# Mutating a nanobody against a bacterial DUF2203 protein

Our target is a bacterial DUF2203 domain-containing protein: MPPRFFTLEEANSLLPTIEALVRCLVATRQELREHQQVLGEFRARASRDGGVLPGSGIAQAKTESARLLAEIHEGVREIESRGCVVKDLDQGLVDFLARRGRGQVYLCWRLGEPEIRYWHGLEEGFAGRKPLEDDPAE

Our starting binder is this nanobody, numbered sequentially along its chain: QVQLVESGGGLVQAGGSLRLSCAASGFTSSAVLVAWYRQAPGKEREWVAAINTSTGSAKYADSVKGRFTISRDNAKNTVYLQMNSLKPEDTAVYYCYVLDDGGYWGQGTQVTVSA

Every structure and binding effect here is computed, not measured.

## S57D

We begin in the binder's CDR2, where S57 hydrogen-bonds to target E71. What S57D does, basically, is sharply reduce predicted binding. The hydrogen bond is gone, and the aspartate puts a negative charge beside E71, so repulsion is the likely reason. The starting sequence remains our working design.

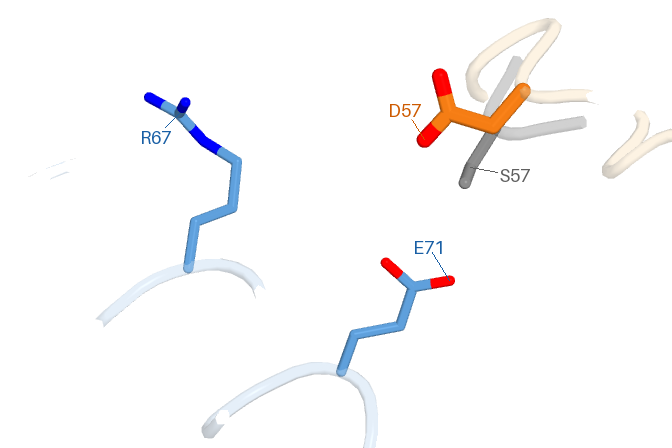
S57D near target R67 and E71, with the old side chain gray, the new one orange and target residues blue. Dashes in these pictures mark polar contacts in a single prediction; the text counts only contacts that most of the models share.

## Y97L+L99W

In CDR3, Y97 rests against target P16 and T17 and hydrogen-bonds to T17, while L99 touches target T17, L21 and R82. Y97L+L99W on the binder: predicted binding down versus the working design. The tryptophan keeps those neighbors and adds target E78, but L97 only grazes the surface. Losing the tyrosine's contacts may outweigh any gain, though we can't separate the two mutations.

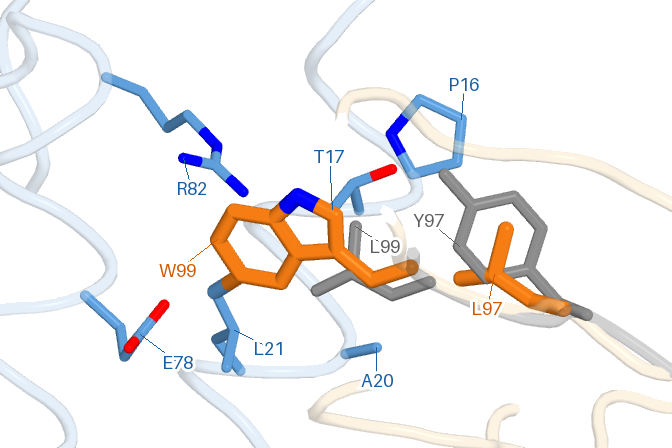
Y97L+L99W with target P16, T17, A20, L21, E78 and R82.

## L33F+S57H

L33, in CDR1, sits against target A20, and binder S57 has its hydrogen bond to E71. Following L33F+S57H, with the working design as reference, predicted affinity decreases. F33 contacts target L21 instead, H57 hydrogen-bonds to target R67 and E71, and binder V32 loses target E78. Perhaps the larger side chains disturb the fit, but either mutation could be responsible.

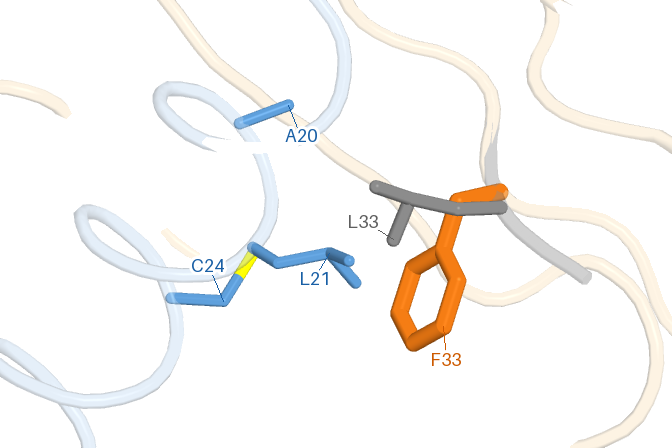
L33F with target A20, L21 and C24.

## S57N+Y97I

This mutant changes two hydrogen-bonding residues: S57, partner of target E71, and Y97, partner of target T17. What S57N+Y97I does is cut predicted binding severely. N57 still bonds to E71, whereas I97 just brushes target P16, and the packing around binder V32, L33 and L99 rearranges. The missing tyrosine is the likelier cause, although this pair doesn't isolate it.

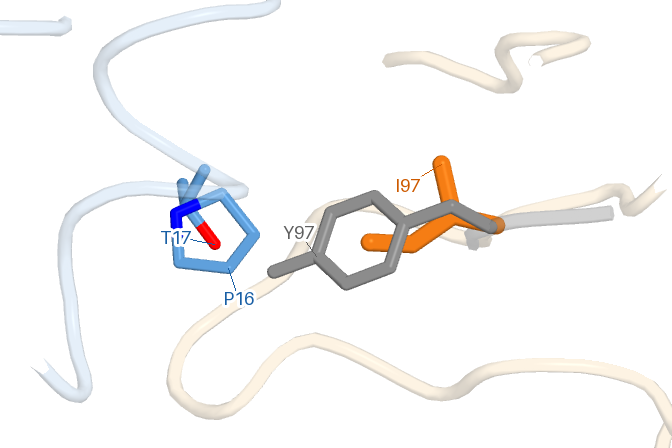
Y97I with target P16 and T17.

## D101I

D101, in CDR3, makes only glancing contact with target R82. With D101I on the binder, computed binding is down against the working design. I101 makes a backbone hydrogen bond to R82, so the contacts alone don't explain the drop. Possibly the aspartate's negative charge is useful near that arginine.

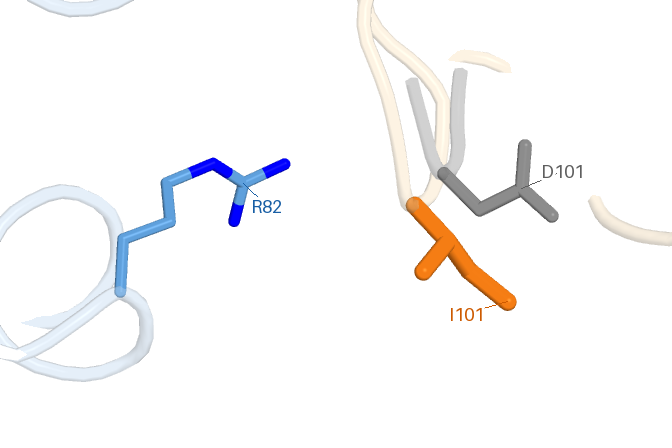
D101I beside target R82.

## L99F

Back to binder L99, which lies against target T17, L21 and R82. Following L99F, predicted affinity increases over the working design. F99 keeps T17 and R82, while target L21 passes to binder L33. Binder W47 also picks up target A20, and V32 loses target E78. A flat, nonpolar ring plausibly fits well between the threonine's methyl group and the arginine's long side chain. We carry L99F forward.

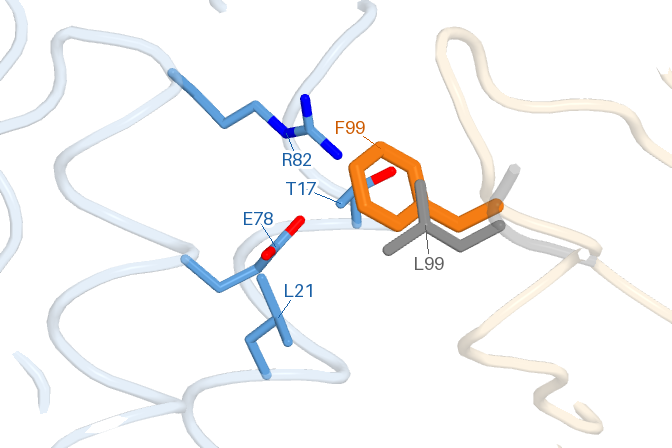
L99F with target T17, L21, E78 and R82.

## S57Y+F99Q

Now take that F99, on target T17 and R82, together with S57, bonded to target E71. What S57Y+F99Q does, in the prediction, is weaken binding greatly. Y57 leans on target R67 and E71 without the hydrogen bond. Q99 touches and hydrogen-bonds to T17 but loses R82. That new polar contact probably can't make up for what the two positions give up.

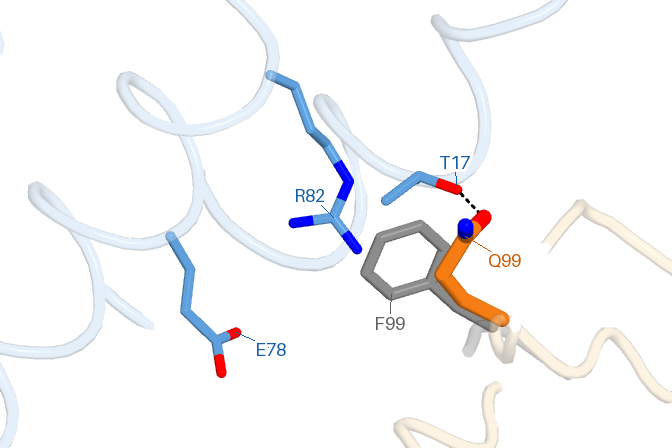
F99Q with target T17, E78 and R82.

## N52R

N52, in CDR2, has no consistent contact with the target at this stage. N52R on the binder: predicted binding flat versus the working design. The arginine forms a salt bridge with target E78, but the cost of desolvating the charges and ordering a flexible side chain may cancel the benefit. We keep the asparagine.

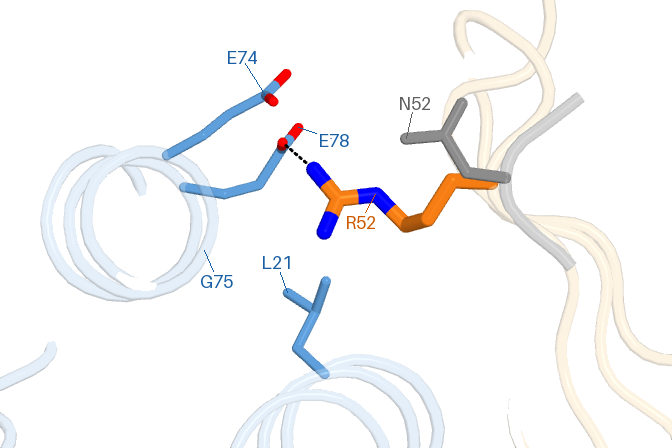
N52R with target L21, E74, G75 and E78.

## Y97S+F99T

These are two aromatic residues of CDR3, Y97 on target P16 and T17, and F99 on T17 and R82. Following Y97S+F99T, modelled affinity falls far below that of the working design. S97 holds no lasting contact, T99 reaches only T17, and binder W47 loses target A20. Small polar side chains seem unable to cover the surface that the rings cover.

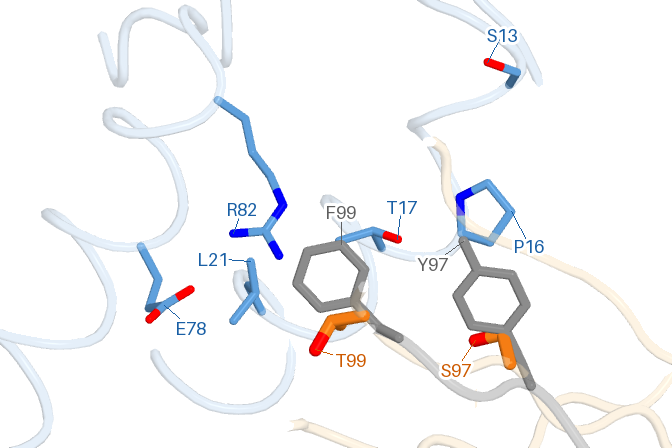
Y97S+F99T with target residues including P16, T17 and R82.

## T55I+G56S

In CDR2, neither T55 nor G56 has a stable partner on the target. What T55I+G56S does, basically, is boost predicted binding. I55 now lies against target E71, while S56 stays free. Elsewhere, binder F99 gains target L14, and binder L33 trades target L21 for T17. The isoleucine may help by covering the nonpolar stem of E71, or the serine by restraining the loop; we can't tell which. Both join L99F in the working design.

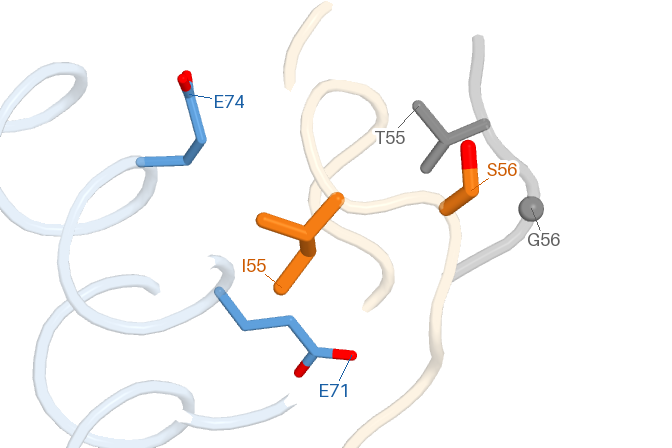
T55I+G56S near target E71 and E74, with the old binder laid onto the new pose.

## N52R in the I55 and S56 background

In this working design, binder N52 touches target L21, so the same mutation has a different setting. With N52R on the binder, computed binding is about level with the working design. R52 lies along target L21 and C24, hydrogen-bonds to the E71 backbone and forms a salt bridge with E74. The cost of pulling an arginine out of water may offset all of that, and N52 stays.

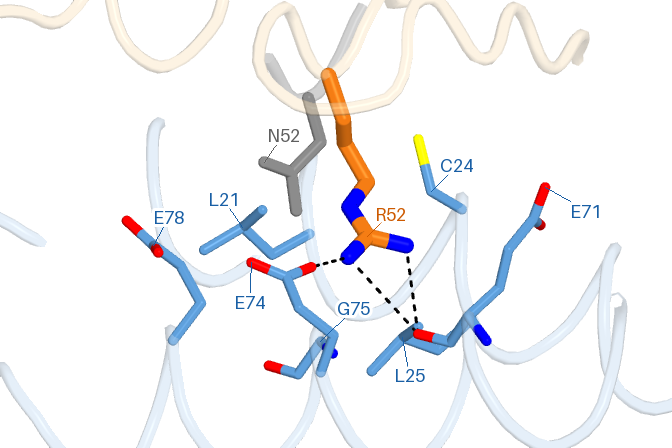
N52R with target residues including L21, C24, E71 and E74.

## A50K+N52P

Also in CDR2, A50 lightly touches target A20 and C24, close to where N52 meets L21. Following A50K+N52P, predicted affinity drops steeply relative to the working design. The mutant can't be placed reliably on the target, so we have no new contacts to read. A lysine might crowd this largely nonpolar spot, or a proline might distort the loop.

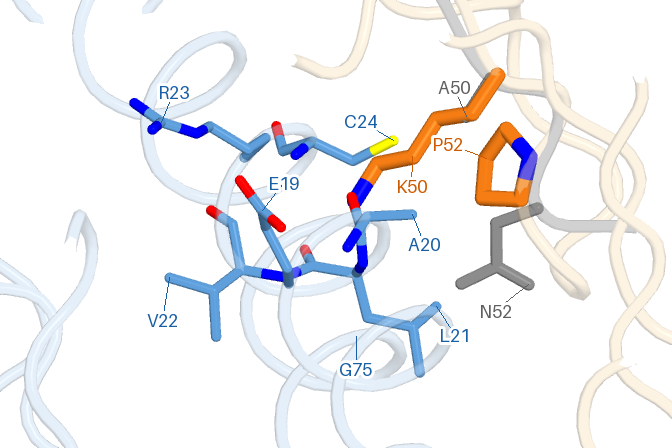
A50K+N52P laid onto the earlier design's pose, near target A20, L21 and C24.

## N52R+G102P

Here N52, on target L21, changes along with G102, a CDR3 residue with no regular target contact. What N52R+G102P does is leave predicted binding much as it was. R52 again meets target L21, C24 and the E71 backbone, this time with a salt bridge to E78, and P102 finds no partner. The switch of glutamate suggests that no particular bridge is strongly favored. Neither mutation is kept.

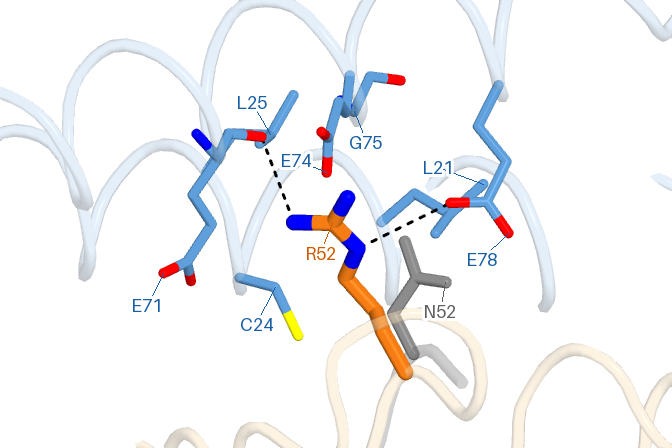
N52R with target residues including L21, C24, E71 and E78.

## Y97R

Binder Y97 still covers target P16 and T17 and hydrogen-bonds to T17. Y97R on the binder: predicted binding far down versus the working design. R97 scarcely reaches P16, and the nanobody shifts on the target. Some new contacts form, including a hydrogen bond from binder N52 to target E78, but framework Y37 loses its bond to the P16 backbone, and framework E44 leaves target P114. Since this is a single mutation, it suggests the tyrosine helps seat the whole binder.

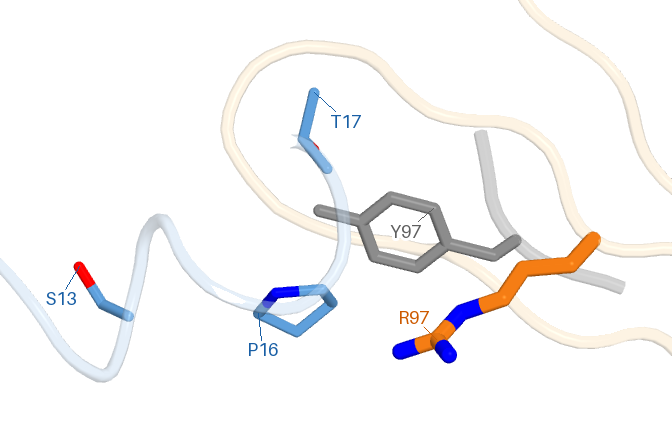
Y97R with target S13, P16 and T17.

## S30D+N52R

S30, in CDR1, has no settled target contact, and N52 rests on target L21. Following S30D+N52R, the working design's predicted affinity is roughly maintained. D30 doesn't engage the target, while R52 contacts L21, C24 and the E71 backbone and pairs with E74. Once more, the arginine's contacts appear to bring no net benefit, and we keep neither mutation.

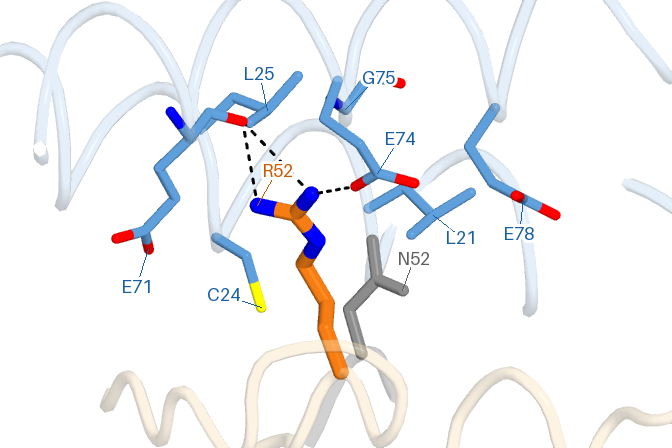
N52R with target residues including L21, C24, E71 and E74.

## A58P

A58, in CDR2, makes no persistent contact with the target. What A58P does, basically, is leave computed binding about where it was. The proline has no partner either, though binder S54 and I55 now touch target E74 and C24 respectively, and S56 hydrogen-bonds to target R67. The loop may simply settle into an equally good arrangement. We keep A58.

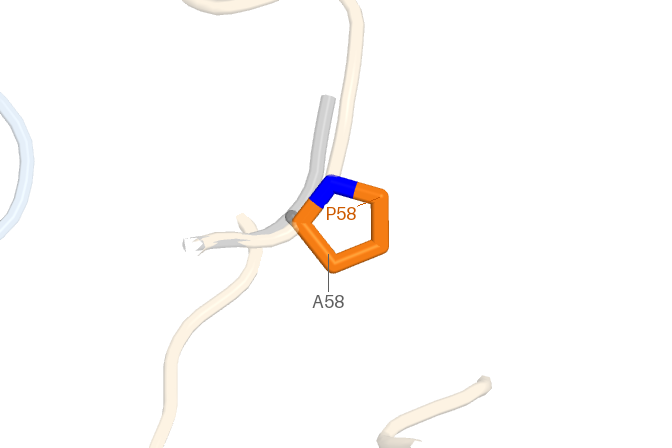
A58P, with no target residue close enough to be drawn.

## L99F+T55I+G56S and what the target wants

The best design overall carries L99F+T55I+G56S. It has a confidently modelled interface and is predicted to bind far better than the starting nanobody.

Here is its sequence: QVQLVESGGGLVQAGGSLRLSCAASGFTSSAVLVAWYRQAPGKEREWVAAINTSISSAKYADSVKGRFTISRDNAKNTVYLQMNSLKPEDTAVYYCYVFDDGGYWGQGTQVTVSA

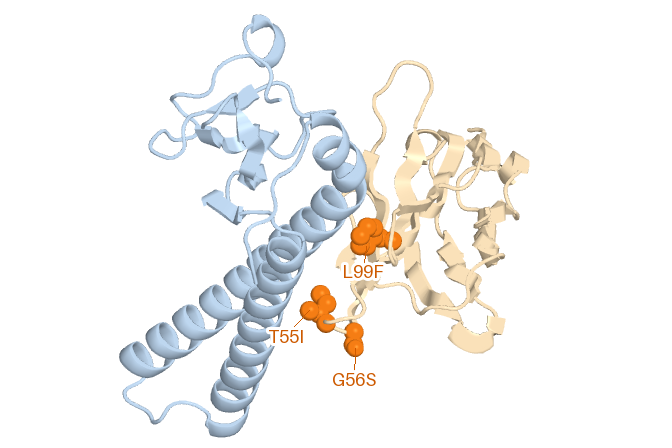
The whole final complex, with the target pale blue, the binder pale orange and the side chains that differ from the start as orange spheres.

So what do the predictions favor? First, aromatic rings in CDR3. Tyrosine at 97 supplies both packing and a hydrogen bond at target P16 and T17, and every mutant that replaces it fares worse. At 99, phenylalanine beats leucine and ends up against target L14, T17 and R82. Tryptophan, glutamine and threonine at 99 appear only in losing pairs, so their own effects are uncertain.

Around those rings, the modelled interface uses nonpolar V32 and L33 in CDR1 and a good deal of framework: Y37 and W105 on target P16, W47 on A20 and R23, and E44 on P114. In CDR2, the positive K59 forms salt bridges with target E31 and E71. None of these is mutated on its own, so the case for them rests on structure. Nearby, the predictions favor isoleucine at 55, against E71, together with serine at 56.

They disfavor a negative charge at binder position 57, arginine at 97, isoleucine in place of D101, and lysine at 50 combined with proline at 52. And they are indifferent to arginine at 52, despite its salt bridges. On this target, the predicted gains come with well-fitted nonpolar packing around an intact Y97.